Researcher: The target is the OCT domain of the GTPase Obg from Malacoplasma penetrans: KVEKEQEDIVTYEKDENRIWVVSSKRIAYWFNRIPFNTDENVTRFMQKIKMDEIEQTLKDKGAKIGDSFRIQDVMFEIN

The starting nanobody, numbered sequentially along its chain, is: EVQLLESGGGLVQPGGSLRLSCAASGFTSVPYLMSWVRQAPGKGPEWVSGINRSGGSTYYADSVQGRFTISRDNSKNTLYLQMNSLRAEDTAVYYCARELIRLGVRPGNLDDIISRGQGTLVTVSS

In silico complex, binder last:
Amino acid sequence: KVEKEQEDIVTYEKDENRIWVVSSKRIAYWFNRIPFNTDENVTRFMQKIKMDEIEQTLKDKGAKIGDSFRIQDVMFEIN
Amino acid sequence: EVQLLESGGGLVQPGGSLRLSCAASGFTSVPYLMSWVRQAPGKGPEWVSGINRSGGSTYYADSVQGRFTISRDNSKNTLYLQMNSLRAEDTAVYYCARELIRLGVRPGNLDDIISRGQGTLVTVSS
């Protein structure tokens, strides 16, 4: 069985305030489709975009637990 | 699983004071603003106050500015609302809430509330 989900390229950049900005086609797709109106939906969003992998990549780039990052205008904290 | 547990509600006379508490538990990677939202009998919910994670930024609805003080103790994972100069119109169920933080946006949009507790009743009556 061929794995197709490896096509998503996740971009990591720092903005003017030294906050990591994380973006990709997959992230944008789910950000626009899952409303952030319940803890369940936020959890679902995080699963769909593979937040665990994003957090690990940020840690590999020198970020620490508790550091902030954002997806578009929504702020997140590395766990 | 995220849980919010409000306490401290009760009956108080106009002009009196009351301190609400909210115990928070659970794990999340989303840095939430902690907020108080109230719902008076027969009315829709009204955002009251918010505080950022560090406690360094506080926000108030115009209706409570100068009378209510939001604070938090991160060592106890607890949010507080000190309510002074209480009025009959402050009568409501008060909910502790988690509110999304959006870059460049003033808090208080009820659409950004993602969870709240069961609430604690505050009655201001003579």

Modeller: Every structure and outcome here is a computed view of the interface, not a laboratory measurement.

Researcher: Does P31K in the binder's CDR1 tighten or loosen the modelled complex?

Modeller: It tightens the modelled complex and becomes the reference. Proline rests against target M75 and F76. Lysine keeps those contacts, reaches target E77, and adds a hydrogen bond to target S68 and a backbone hydrogen bond with M75. Proline lacks a backbone NH, so both backbone and side chain may contribute. Elsewhere, binder I114 loses contact with target T38.

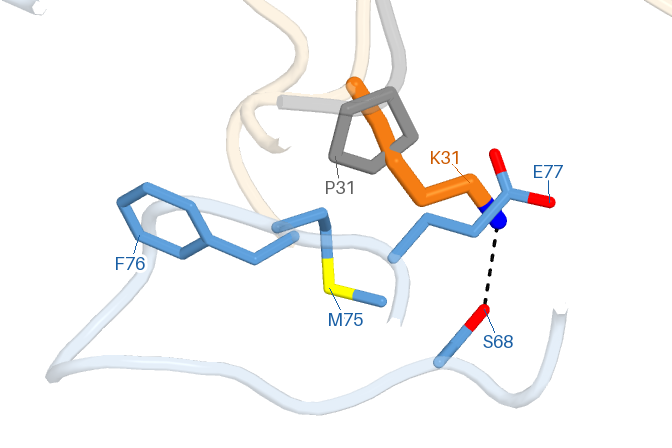
P31K, with the old side chain gray, the new one orange, and target S68, M75, F76 and E77 blue. Here and below, any dashes link polar atoms that lie close in one sampled model; only those that persist from model to model count as bonds in the text.

Researcher: Will R102L, in CDR3, let the binder engage the target more strongly?

Modeller: No, far less strongly in the prediction. Arginine lies against target D73 and forms a salt bridge with it. Leucine cannot pair with that charge, a plausible cause, but the variant has no reliable placement to inspect.

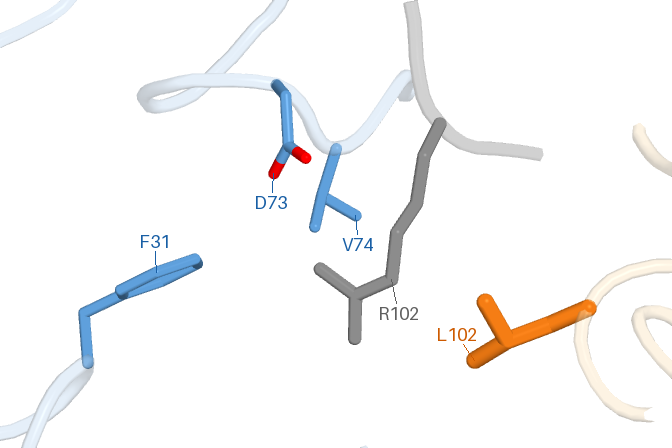
R102L overlaid on the reference pose, near target D73 and V74.

Researcher: Would I114W, also in CDR3, hurt the binder's grip?

Modeller: Yes, predicted binding weakens greatly. Isoleucine makes a backbone hydrogen bond with target D39, whereas with tryptophan the binding arrangement is uncertain. The large ring may not fit where the backbones meet.

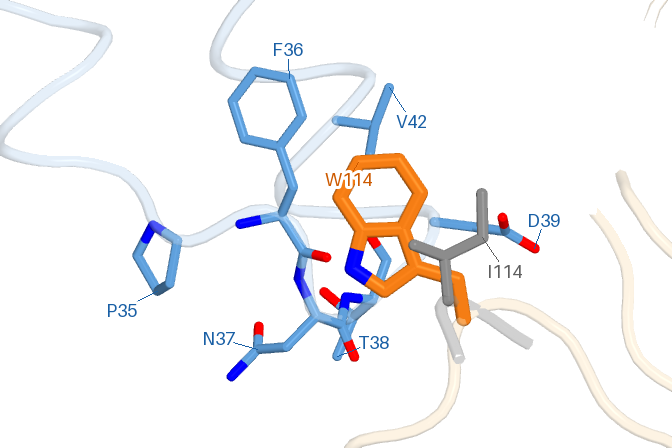
I114W overlaid on the reference pose, near target F36, N37, T38, D39 and V42.

Researcher: Is the L100I version a better binder than the reference?

Modeller: Yes, it is predicted to be better, and L100I is carried forward. Either side chain at this CDR3 position touches target F36, but binder I114 now gains contacts with target N37, T38 and V42. Branching nearer the backbone may help settle the loop against that patch.

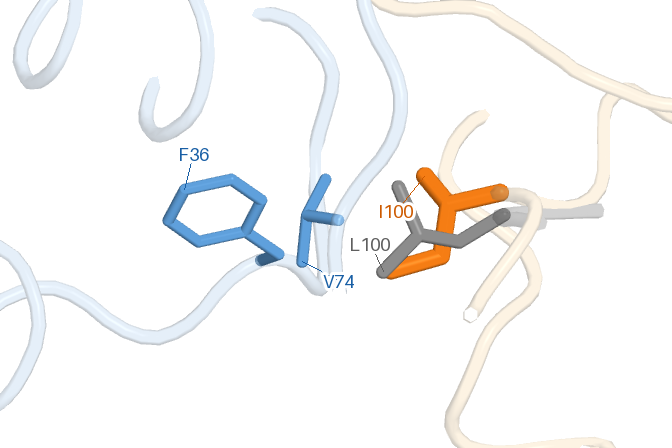
L100I beside target F36 and V74.

Researcher: With I101V next door, does the binder become less sticky toward the target?

Modeller: No, it is predicted to become stickier, making P31K/L100I/I101V the reference. Valine preserves isoleucine's packing and backbone hydrogen bond with target M75, while binder K31 gains a salt bridge to target E77. The benefit of the smaller side chain may therefore be indirect.

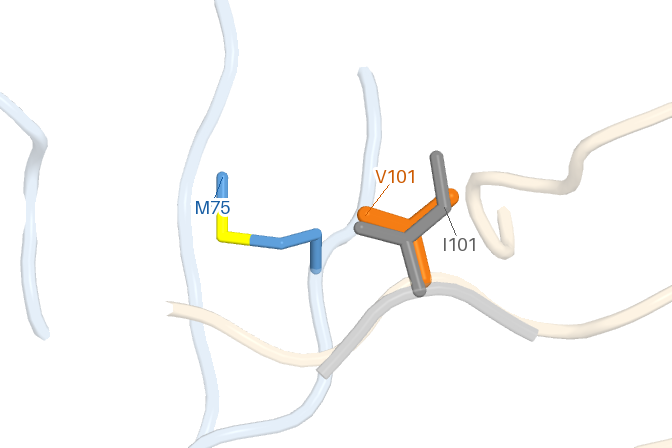
I101V beside target M75.

Researcher: Does R102Y compromise recognition of the target?

Modeller: Yes, predicted recognition suffers severely, and no dependable bound structure emerges. Tyrosine offers bulk and a hydroxyl, but these apparently cannot replace arginine's charged contact with target D73.

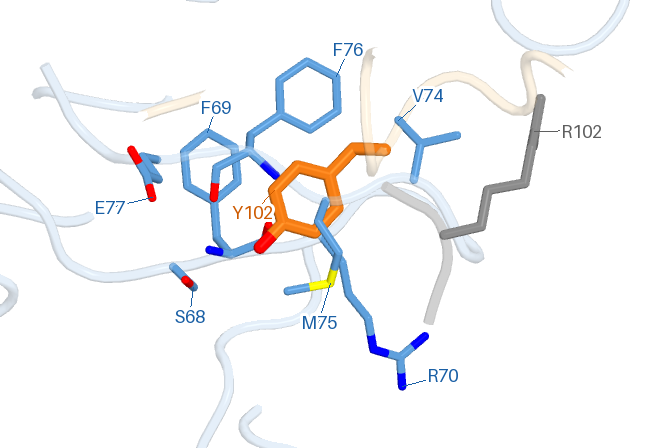
R102Y overlaid on the reference pose, with target residues including R70, V74 and M75.

Researcher: Does K31I tighten or loosen the complex?

Modeller: It loosens the modelled complex greatly. Isoleucine retains the backbone bond with target M75 and the packing against M75, F76 and E77, but loses lysine's hydrogen bond to target S68 and salt bridge to E77. Binder I100 picks up target V74, while binder I114 stops packing against target D39. Nonpolar contact alone seems insufficient at position 31.

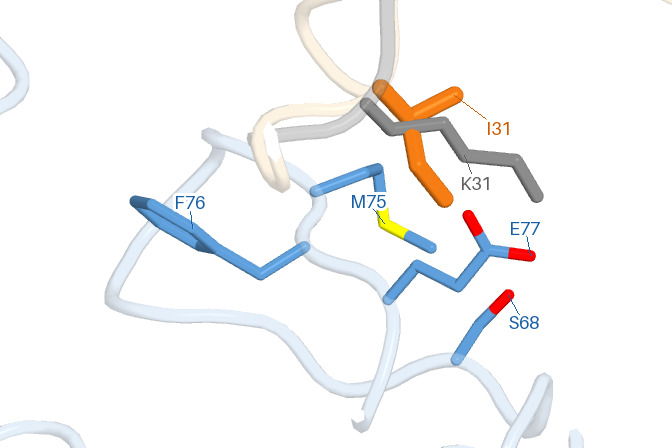
K31I among target S68, M75, F76 and E77.

Researcher: Will R102K let the binder engage more strongly?

Modeller: No, about as strongly in the prediction, so the reference keeps arginine. Lysine touches target D73 and V74 without the salt bridge, and binder L103 gains packing against D73. Positive charge near this aspartate may matter more than that particular bridge.

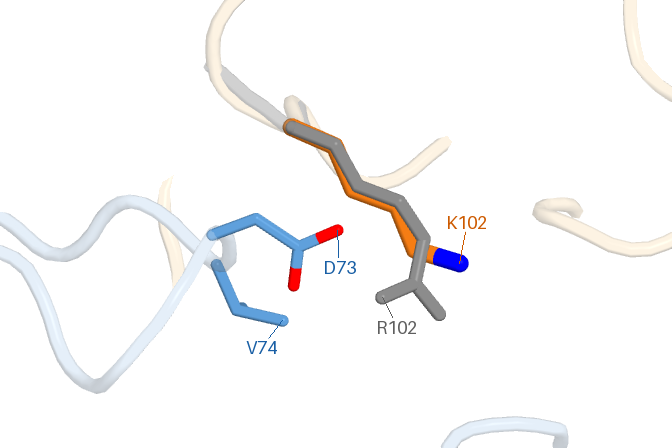
R102K beside target D73 and V74.

Researcher: Would S29H, in CDR1, hurt the grip?

Modeller: Yes, it is expected to weaken binding. Histidine keeps serine's hydrogen bond to target E55 and backbone bond with target E77, and adds contacts with target M46 and N79. However, binder K31 loses its bridge to E77, and binder I114 its packing against target D39. Accommodating the ring may cost more than its new contacts return.

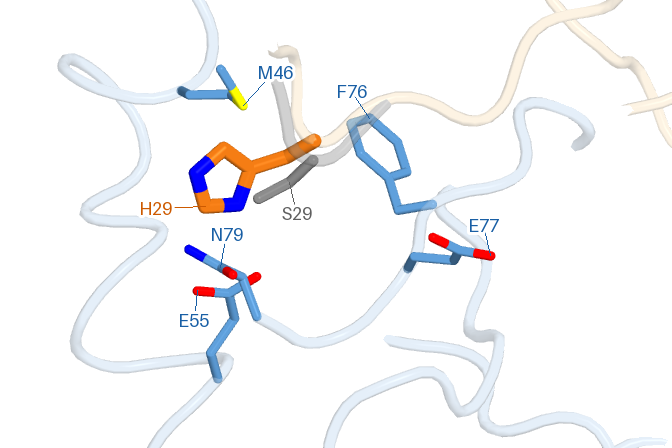
S29H among target M46, E55, E77 and N79.

Researcher: Is the I114L version a better binder than the reference?

Modeller: No, it is predicted to be poorer. Isoleucine nestles against target N37, T38, D39 and V42. Leucine keeps the backbone bond with D39 but packs against only T38 and V42. Since the two are isomers, this patch appears sensitive to shape.

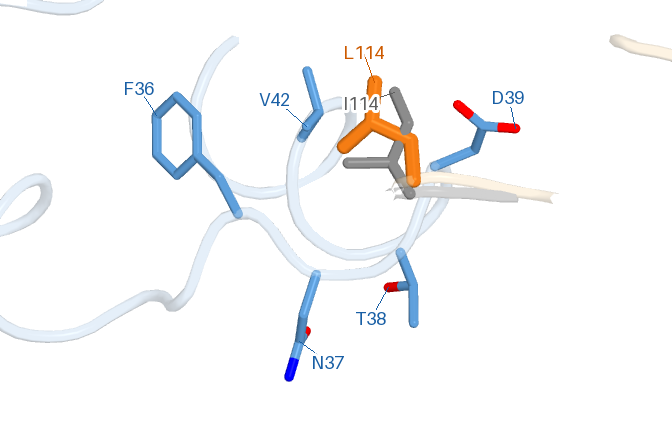
I114L beside target N37, T38, D39 and V42.

Researcher: With R53T, in CDR2, does the binder become less sticky?

Modeller: Yes, less sticky according to the prediction. Arginine forms a salt bridge with target E77, whereas the short, neutral threonine makes no consistent target contact. Binder I114 also loses packing against target N37 and D39, so the cost may extend beyond the bridge.

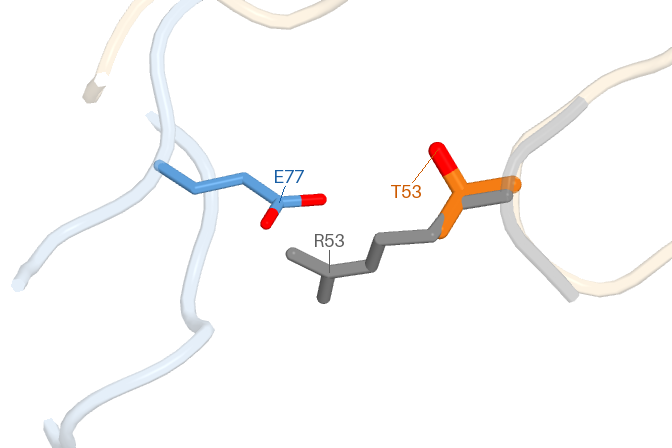
R53T near target E77.

Researcher: Does R102T compromise recognition?

Modeller: Yes, modelled recognition declines, though less than with leucine or tyrosine. Threonine still touches target D73 but forms no salt bridge. Set beside lysine's result, this again suggests that the positive charge matters.

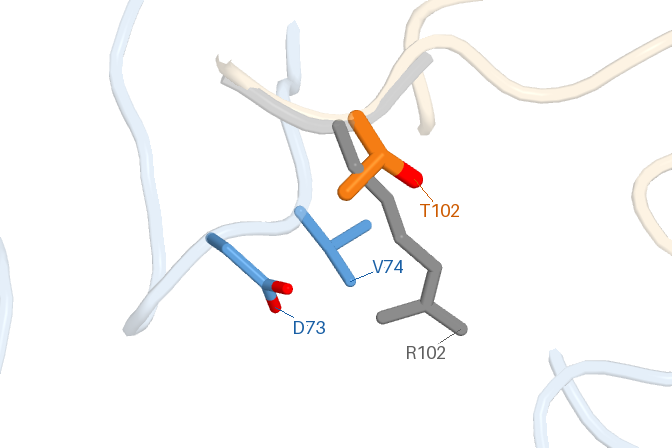
R102T beside target D73 and V74.

Researcher: Does I114R tighten or loosen the complex?

Modeller: It loosens the predicted complex greatly, leaving the binder's placement unresolved. Although target D39 is acidic, a long, charged side chain probably cannot reproduce isoleucine's compact fit against it and the neighboring N37, T38 and V42.

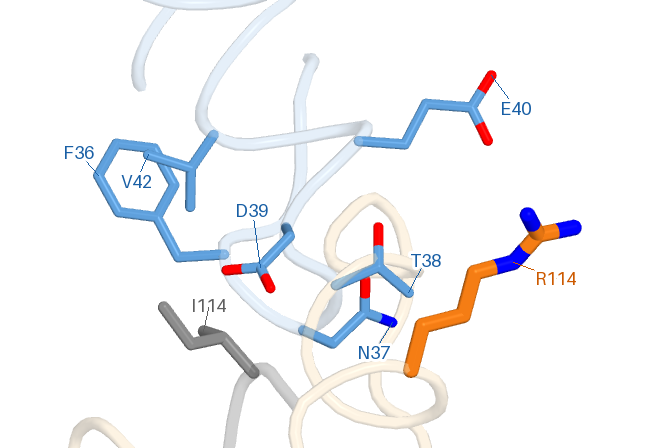
I114R overlaid on the reference pose, near target N37, T38, D39, E40 and V42.

Researcher: Will R53H let the binder engage more strongly?

Modeller: No, predicted engagement is weaker. The salt bridge to target E77 disappears, histidine finds no lasting contact, and binder I114 gains target F36 while losing packing against target N37 and D39. Like threonine, histidine probably lacks the necessary reach and charge.

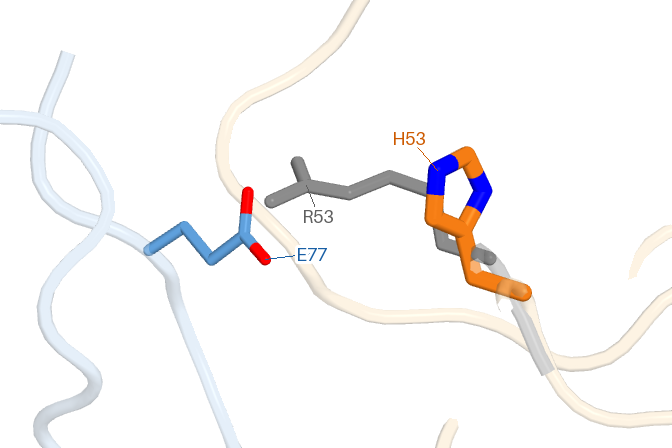
R53H near target E77.

Researcher: Would F27S, in CDR1, hurt the grip?

Modeller: No, predicted binding holds steady, and the reference keeps phenylalanine. Its ring leans on target N79, while serine has no stable partner on the target, suggesting that this contact contributes little.

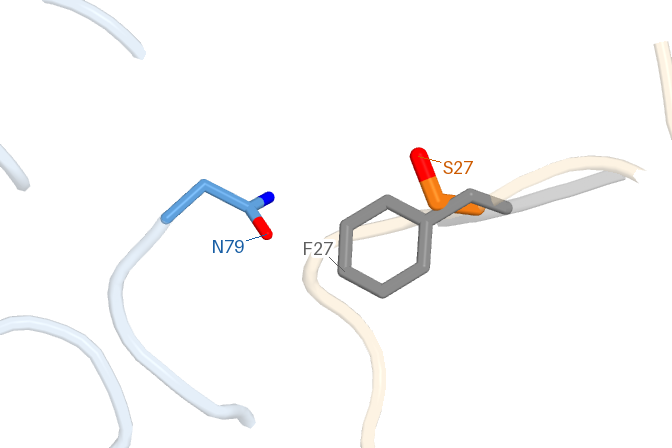
F27S near target N79.

Researcher: Is the K31E version a better binder than the reference?

Modeller: No, it is predicted to be far poorer. Glutamate keeps the hydrogen bonds with target S68 and M75 and the packing against M75 and F76. It loses both the packing and the salt bridge with target E77, although binder R53 gains packing there. Repulsion between the two glutamates is a likely cause.

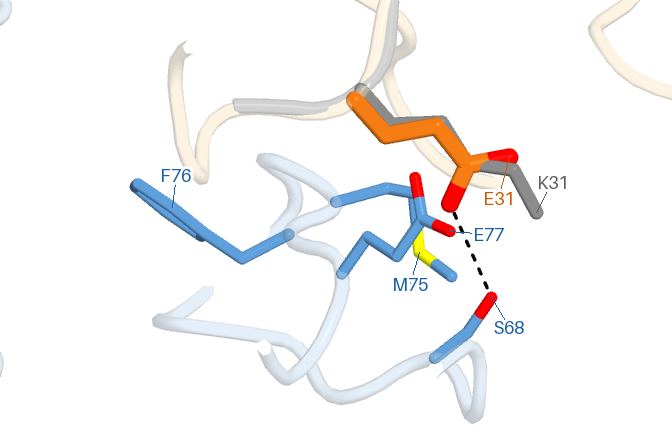
K31E among target S68, M75, F76 and E77.

Researcher: Which design is best overall?

Modeller: P31K/L100I/I101V, which is predicted to bind far better than the starting nanobody, with moderate confidence in its interface. Its sequence is: EVQLLESGGGLVQPGGSLRLSCAASGFTSVKYLMSWVRQAPGKGPEWVSGINRSGGSTYYADSVQGRFTISRDNSKNTLYLQMNSLRAEDTAVYYCAREIVRLGVRPGNLDDIISRGQGTLVTVSS

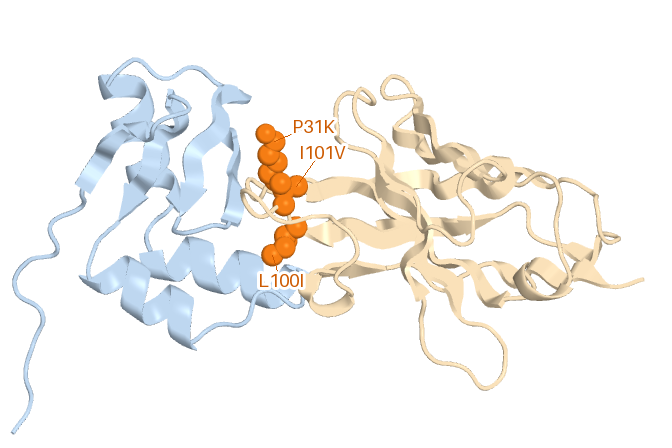
The final complex, with the target pale blue, the binder pale orange, and the P31K/L100I/I101V side chains as orange spheres.

Researcher: What does this target want from a binder?

Modeller: The predictions favor backbone pairing supported by positive charges. Binder S29, K31, V101 and L103 form backbone hydrogen bonds along the target's D73 to E77 stretch, which is mostly strand. Binder K31 and R53 pair with target E77, and arginine or lysine at binder position 102 suits target D73.

They also favor compact, beta-branched hydrophobic side chains in CDR3: I100 against target F36, V101 against target M75, and I114 against target N37, T38, D39 and V42. Binder V2, R98 and S115 also meet D39, though no variant tests them, while the ring of binder F27 appears dispensable.

On the binder, the predictions argue against neutral replacements for K31, R53 or R102, an acidic residue at 31, histidine in place of the small S29, and leucine or especially tryptophan or arginine at 114.